Design review of a minibinder against a TIGR00725 family protein

The target was a TIGR00725 family protein from Actinomycetes, or possibly one domain of it. The site considered here takes in several β-strands and the helices and loops around them.

Target sequence: MGPGDATREESATARRVGTLLAGHGAVVVCGGLGGVMEAACEGARHAGGTTVGLLPGTDRDAGNAFLSVAVATALGELRNGLIVSTSDAVIAVGGSWGTLSEVALAMRAGKPAVVVHGWEVLGPRAGDGPLRTPSPDEAVDAVLDAVRNRPR

Starting binder, 74 residues: DDDVKIYFVTAIYDPDKKYYSVEVKTNKGSVIFRVDEKIKDVRVFRSLVIILAENKLYIYDLKNKNSVKVKLSN

In silico complex, binder last:
Amino acid sequence: MGPGDATREESATARRVGTLLAGHGAVVVCGGLGGVMEAACEGARHAGGTTVGLLPGTDRDAGNAFLSVAVATALGELRNGLIVSTSDAVIAVGGSWGTLSEVALAMRAGKPAVVVHGWEVLGPRAGDGPLRTPSPDEAVDAVLDAVRNRPR
Amino acid sequence: DDDVKIYFVTAIYDPDKKYYSVEVKTNKGSVIFRVDEKIKDVRVFRSLVIILAENKLYIYDLKNKNSVKVKLSN
């Protein structure tokens, strides 16, 4: 299990998530850079969906090629707060400290958060962590169901 | 068909009420969004209006008002 294999699996998963979200009319919001973000935007755009990237710097052209809209926030890493607060839900693909921070922000805000192929996040009580699903299909279904059932 | 087309977007500060109004002119009429903080940028894409303010980001889909916005975590 080298980094390349995990990256390929994560990219395929992210691409599938993007495709499925676009198929349900959801807007993909991300940091607008490469890797998982680019794969998700690619999947969404290929399915006719809309992708919005909130870039950390001042250059709108610094984003990946699959963004429908690029916003230069000039906030660096602080832009993740804007992305989470703007979103109705979070799907996390893969495990990293950045993924953990975004999942934590979503959980603290009371927003649906689902993890696919990521770190297991345990709270102080059983069931306090984000929902984990084994596939992108289940993750998309779970977040859409949760958003549609949320009060308000 | 029923597609929303955005013709132009204007963001105007109202000094009397101390907020910004973002007016969006479309083929289906005008829509006005009130933003109670300084606006840093406004972007449009098809039927989407994106407003970056100092403390919030607003994403409005004028065609599908119930559109879900999903953050894909990296």
């Amino acid at each position: 299990m080298g980094p390349g294999d995990a990256t390929r699996e994560e990219s395929a998963t992210a691409r599938r998530v993007g495709t499925l979200l676009a198929g349900h009319g959801a807007v993909v919001v991300c940091g607008g850079l490469g890797g998982v973000m680019e794969a998700a935007c690619e999947g969404a755009r290929h399915a006719g969906g809309t992708t919005v990237g909130l870039l950390p710097g001042t250059d709108r052209d610094a984003g990946n090629a699959f963004l429908s809209v690029a916003v230069a926030t000039a906030l660096g890493e602080l832009r993740n707060g804007l992305i989470v607060s703007t979103s109705d839900a979070v799907i996390a693909v893969g495990g990293s400290w950045g993924t953990l921070s975004e999942v934590a922000l979503a959980m603290r805000a009371g927003k649906p958060a689902v993890v696919v192929h990521g770190w297991e996040v345990l709270g102080p009580r059983a069931g306090d962590g984000p929902l984990r699903t084994p596939s992108p299909d289940e993750a998309v279904d779970a977040v859409l169901d949760a958003v549609r059932n949320r009060p308000r | 068909d029923d597609d929303v087309k955005i013709y132009f977007v204007t963001a105007i500060y109202d000094p009397d009420k101390k907020y910004y109004s973002v007016e969006v002119k479309t083929n289906k009429g005008s829509v006005i969004f009130r933003v109670d903080e300084k606006i840093k940028d406004v972007r449009v894409f098809r039927s989407l209006v994106i407003i970056l303010a100092e403390n919030k980001l607003y994403i409005y889909d004028l065609k599908n008002k119930n559109s879900v916005k999903v953050k894909l975590s990296n």

All structures and binding effects came from computer modelling, and none was measured. Each round added substitutions to the best design so far, called the reference. The starting binder, the first reference, could not be placed reliably on the target.

Round 1. L48A+V70A+S73G had a negative predicted effect. The substitutions trimmed side chains in the binder's fifth and seventh strands and its terminal loop. With no dependable pose before or after, contacts could not explain the result.

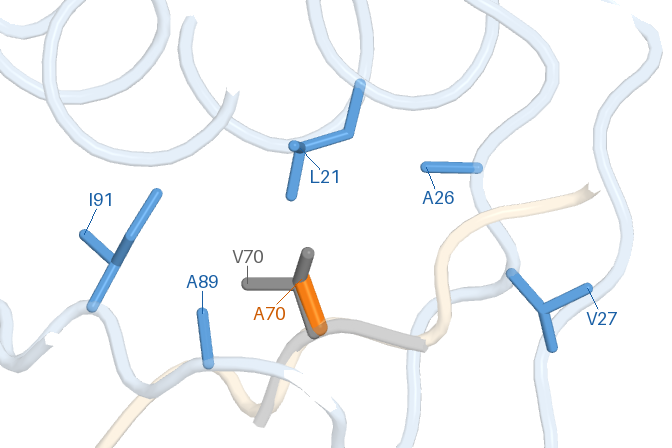
V70A near target Leu21, Val27 and Ile91, with the old side chain gray, the new one orange and target residues blue. The close-ups each come from a single predicted structure, whose polar contacts are dashed; the description keeps to bonds found in a majority of the models.

Round 2. S73N was disfavored by the calculation. An amide replaced the small hydroxyl side chain in the binder's terminal loop, and the binding mode remained uncertain.

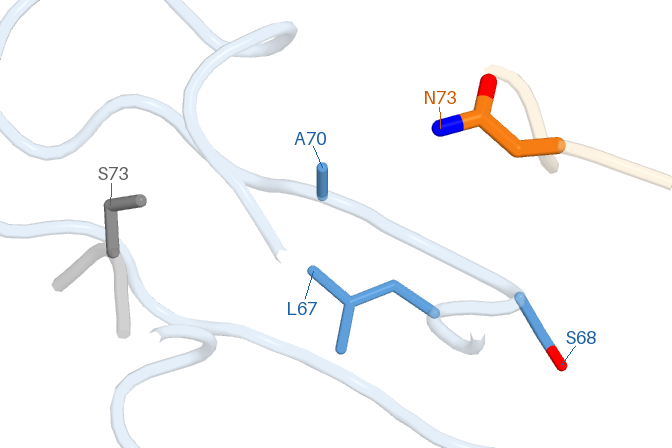
S73N near target Leu67, Ser68 and Ala70, with the old binder overlaid on the new pose.

Round 3. K69E+N74T made the binder less likely to bind, by the model. It reversed a charge in the seventh strand and altered the last residue, without yielding a credible complex to interpret.

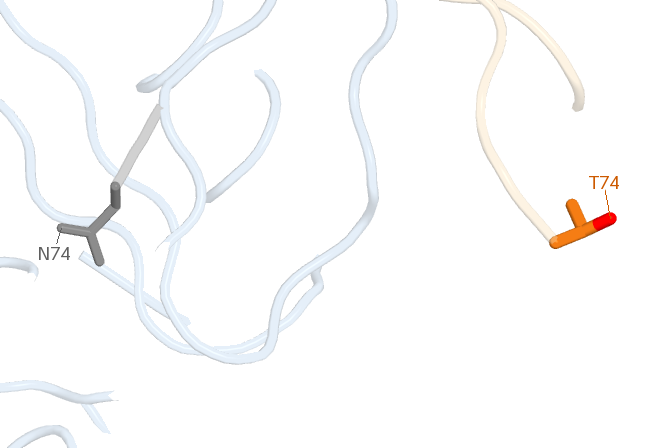
N74T, with the old binder overlaid on the new pose and no target residue close enough to draw.

Round 4. For R43D+V68F, the predicted effect was negative. Neither design had a settled position, so the roles of the fourth-strand charge reversal and the seventh-strand aromatic ring were unknown.

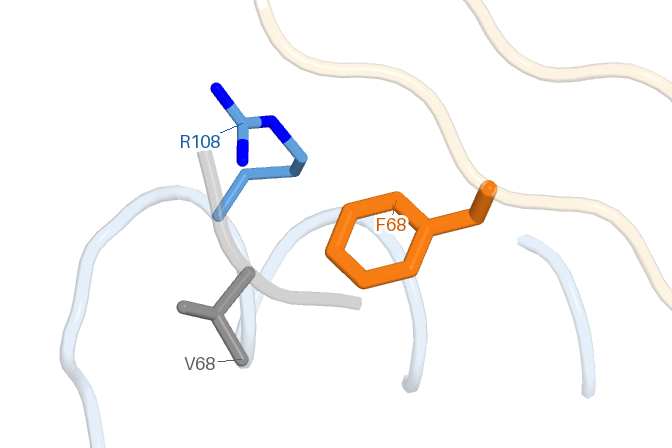
V68F near target Arg108, with the old binder overlaid on the new pose.

Round 5. The calculation disfavored I59R. This put a long, charged side chain at a hydrophobic position in the binder's sixth strand, and again no reliable pose emerged.

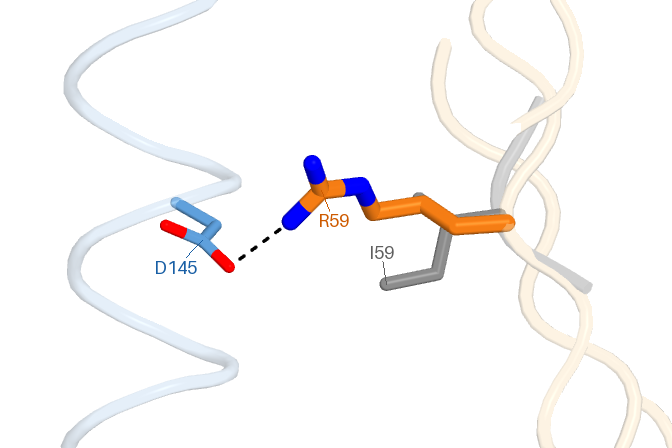
I59R near target Asp145, with the old binder overlaid on the new pose.

Round 6. V68I+L72M was favored by the calculation and became the reference. A defined pose appeared, with the binder's seventh strand hydrogen bonded to the target's backbone, Ile68 to target Val27 and Met72 to target Val29. Binder Ile68 also lay against target Leu144 and Val147, while Met72 reached target Ala14, Val17, Val28 and Ala40. The extra reach of both side chains plausibly suited these nonpolar surfaces, though their contributions were not separated.

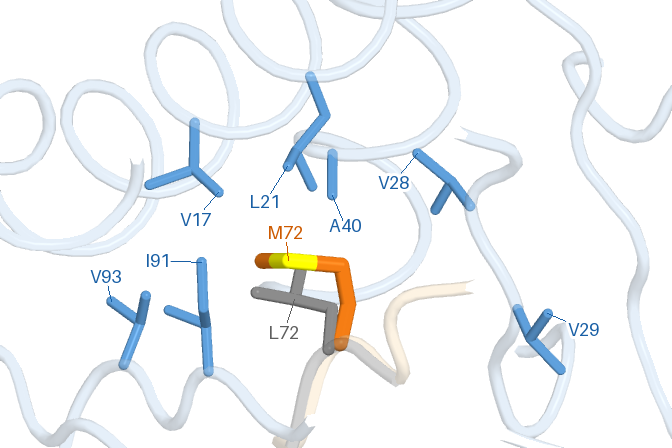
L72M among target Val17, Leu21, Val28, Ala40 and Ile91.

Round 7. L52F had a negative predicted effect. Binder Leu52, in the fifth strand, had rested against target Val71 and Thr73. With phenylalanine there the pose became unreliable, perhaps because the rigid ring could not fit the same space.

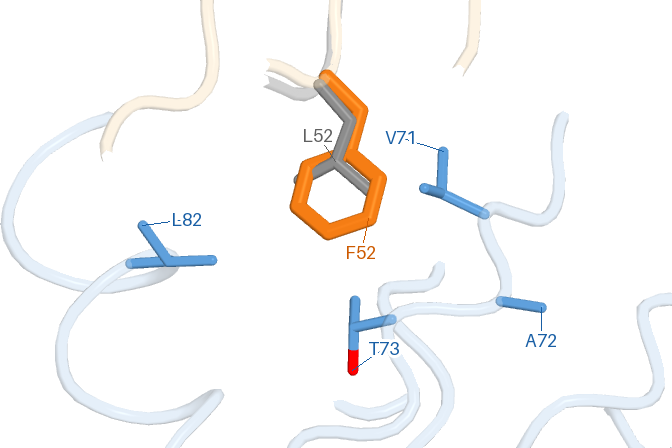
L52F beside target Val71, Ala72, Thr73 and Leu82.

Round 8. F45H+K71A was far more likely to bind, by the model, and was carried forward. In the binder's fourth strand, His45 kept the phenylalanine's contacts with target Ser68 and Val69 but left Thr50. Binder Ala71 retained backbone hydrogen bonds to target Ala89 and Ile91 and contact with Val90, giving up the lysine's contact with Ile83 and salt bridge to Glu102. Removing a long, charged side chain from mostly nonpolar surroundings may have outweighed that loss, but either substitution could have been responsible.

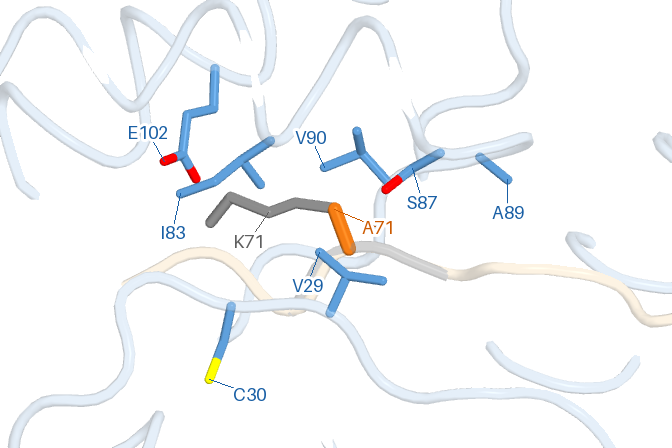
K71A near target Ile83, Ala89, Val90 and Glu102.

Round 9. The model rated D41Y+A71M less likely to bind. Binder Tyr41 exchanged the aspartate's salt bridge to target Arg60 for contact with target Val71 and a hydrogen bond to the Ala72 backbone. Binder Met71 reached target Ile83, Val84 and Glu102, while binder Lys69 lost its salt bridge to target Asp88. The lost charge pairs, or crowding at position 71, may have cost more than the new packing returned.

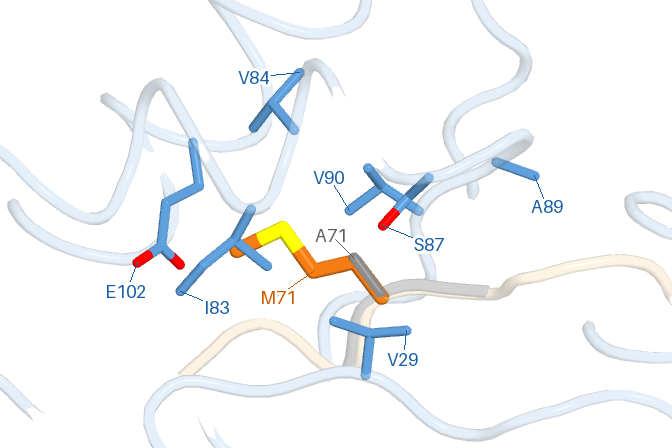
A71M near target Ile83, Val84, Val90 and Glu102.

Round 10. H45D+N74S was about neutral in the calculation, and the reference stood. Binder Asp45 kept contact with target Val69 but not Ser68. Binder Ser74 still touched target Val36, adding Met37 and a backbone hydrogen bond to Ser96, while the salt bridge from binder Lys69 to target Asp88 disappeared. Gains and losses may have cancelled.

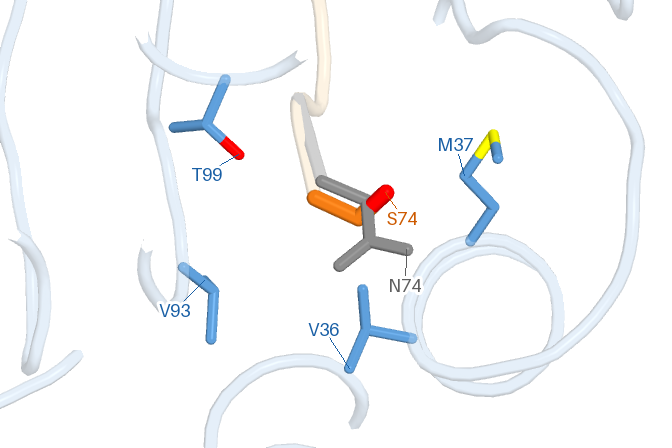
N74S near target Val36, Met37, Val93 and Thr99.

Round 11. The predicted effect of L52V+L57F+V70Y was strongly negative. The defined pose was lost, including the contacts of binder Leu52 with target Val71 and of binder Leu57 with target Leu54, Val71 and Thr86. Binder Val70 had sat against target Leu21, Ile91 and Val143 while pairing with the backbone of Val27 and Val29. A large, polar-tipped tyrosine seemed a poor match there, although it was not tested alone.

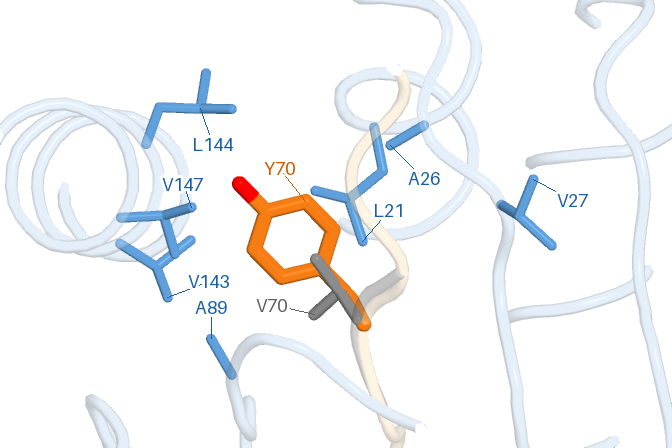
V70Y among target Leu21, Ala26, Val27 and Val143.

Round 12. V70F+S73Y was heavily disfavored by the calculation. Binder Phe70 kept its backbone pairing and spread to target Ala26, Ala89, Leu144 and Val147, while binder Ile68 lost contact with Leu144. Binder Tyr73 touched target Met37 and Gly98 and paired with Val93, but lost the serine's hydrogen bonds to Ile91 and Glu102. Despite the broader contact, the rings may have strained the fit of the strand.

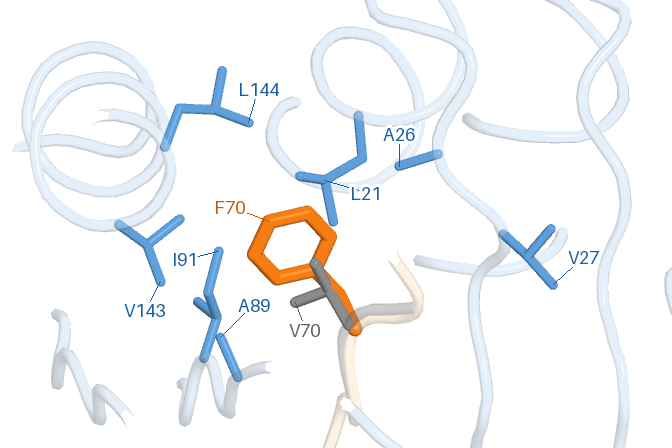
V70F among target Leu21, Ala26, Ile91, Val143 and Leu144.

Round 13. L57F alone had a positive predicted effect and gave the next reference. This sixth-strand binder residue kept its contacts with target Leu54, Val71 and Thr86, including a backbone hydrogen bond to Thr86, and added Val52 and Leu82. The ring probably covered this broad hydrophobic patch better than leucine. At the tail, binder Ser73 traded its hydrogen bond to target Glu102 for one to Val93, and binder Asn74 gained one to target Asn80. The result also pointed to L52V or V70Y as the likelier problem in round 11.

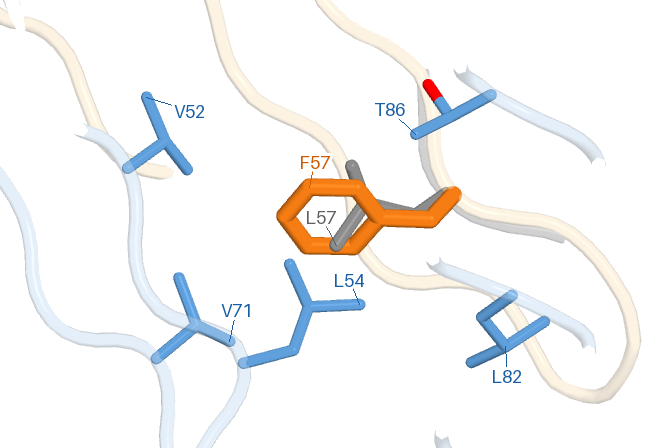
L57F against target Val52, Leu54, Val71, Leu82 and Thr86.

Round 14. With I50Q+N74H, the binder was much less likely to bind, by the model. Binder Gln50, in the fifth strand, still touched target Val69 but lost the isoleucine's contact with Val52. Binder His74 stayed against target Met37 but exchanged hydrogen bonds to Asn80 and Glu102 for backbone bonds to Ser96 and Thr99. A polar amide on a valine-rich surface was one plausible cost, and the rearranged tail another.

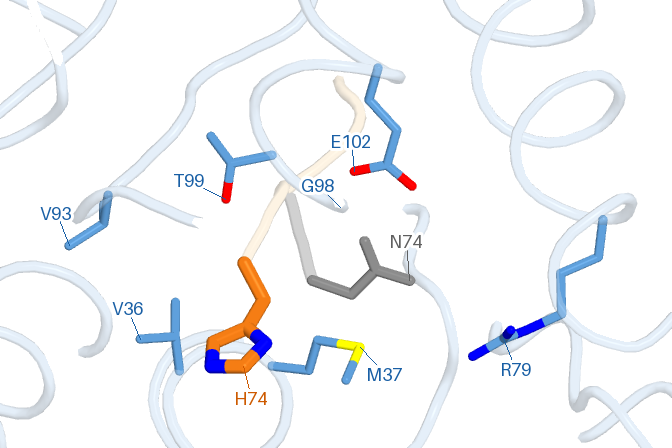
N74H near target Met37, Arg79, Thr99 and Glu102.

Round 15. I68N+V70L had a negative predicted effect. Binder Asn68 kept its backbone bond to target Val27 but lost the hydrophobic contacts with Leu144 and Val147. Binder Leu70 touched target Ala89 in place of Ile91, and the intervening Lys69 lost its salt bridge to target Asp88 and pairing with Ala89. The strand seemed to need well-fitted nonpolar side chains as well as backbone bonds.

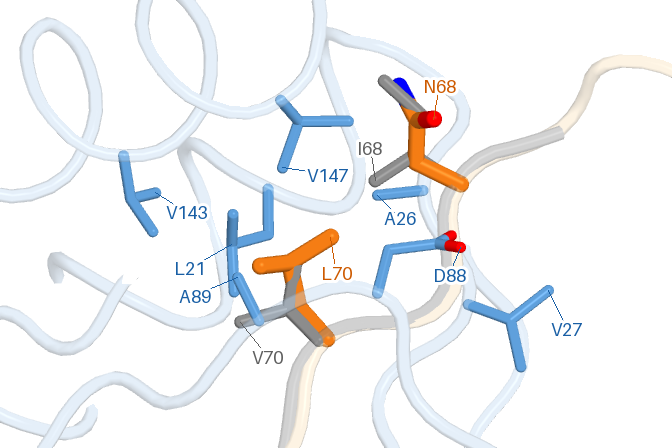
V70L and I68N near target Leu21, Val27, Asp88, Val143 and Val147.

Round 16. The calculation strongly disfavored I59F+M72L. Binder Phe59 added target Val27 to the existing contact with Val52. Binder Leu72 still met target Val17, Ala40 and Ile91 but no longer Ala14 or Val28, and binder Asn74 lost its hydrogen bonds to target Asn80 and Glu102. Together with round 6, this suggested that methionine's longer, flexible chain fitted better, though crowding by Phe59 could not be excluded.

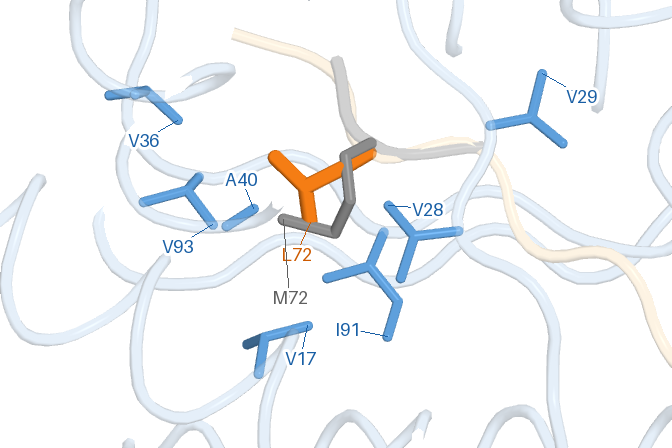
M72L among target Val17, Val28, Ala40 and Ile91.

Round 17. V44T+N55G+S73G was more likely to bind, by the model, and became the reference. Binder position 44 had no lasting target contact, and loop position 55 only grazed target Leu82, both before and after. Binder Gly73 kept its pairing with target Ile91, shed the serine's contacts with Ala92, Val93 and Thr99, and gained a backbone hydrogen bond to Glu102. Glycine's flexibility may have helped the tail settle, but S73G was never isolated and had also been part of the disfavored round 1.

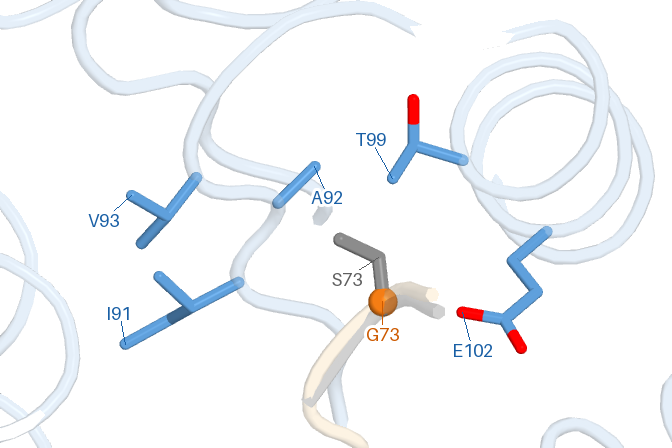
S73G near target Ile91, Ala92, Val93, Thr99 and Glu102.

Round 18. For Y20W+R34Y+L48V, the predicted effect was negative. Binder positions 20 and 34, in the second and third strands, stayed clear of steady target contact, so the interface did not reveal their effect. Binder Val48 only brushed target Thr50, which the longer leucine had lain against, a possible contributor to the decline.

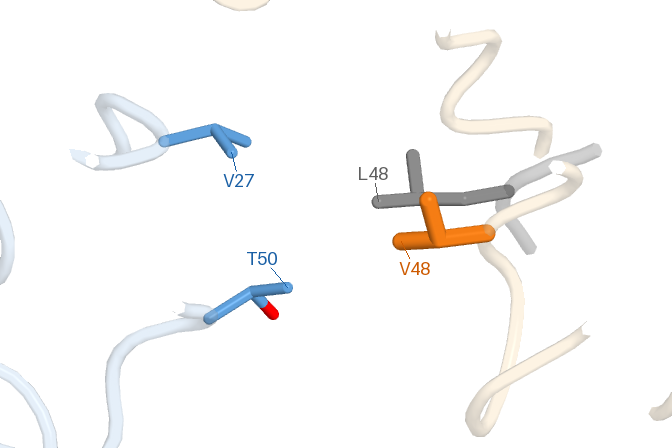
L48V beside target Val27 and Thr50.

The best design overall came from round 17 and carried V44T+F45H+N55G+L57F+V68I+K71A+L72M+S73G. The calculation favored it far above the start and modelled its interface with confidence.

Final binder: DDDVKIYFVTAIYDPDKKYYSVEVKTNKGSVIFRVDEKIKDVRTHRSLVIILAEGKFYIYDLKNKNSIKVAMGN

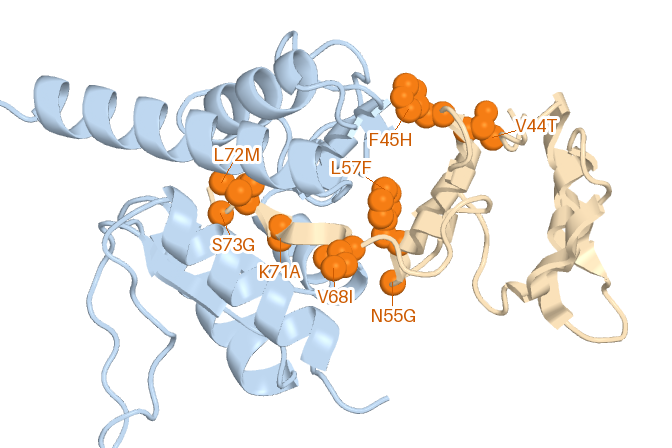
The final complex, with the target pale blue, the binder pale orange and side chains that differ from the start as orange spheres.

For this target, the predictions favored a binder strand, residues 68 to 72, paired with target Val27 and Val29 on one side and Asp88 to Ile91 on the other. Its nonpolar face did best with Ile68 against target Leu144 and Val147, compact Val70 against Leu21, Ile91 and Val143, and flexible Met72 reaching Ala14, Val17, Val28 and Ala40. Small residues at binder positions 71 and 73 completed the preferred fit.

A second hydrophobic patch, around target Val52, Leu54, Val69, Val71 and Leu82, was best served by binder Phe57 with aliphatic Ile50, Leu52 and Ile59. Binder Asp41 and Lys69 supplied salt bridges to target Arg60 and Asp88, while positions 45 and 74 appeared to tolerate some polar alternatives. The model disfavored phenylalanine at binder position 52. On less direct evidence from combined substitutions, it also argued against larger side chains at 70, 71 and 73, polar ones at 50 and 68, and shorter ones at 48 and 72.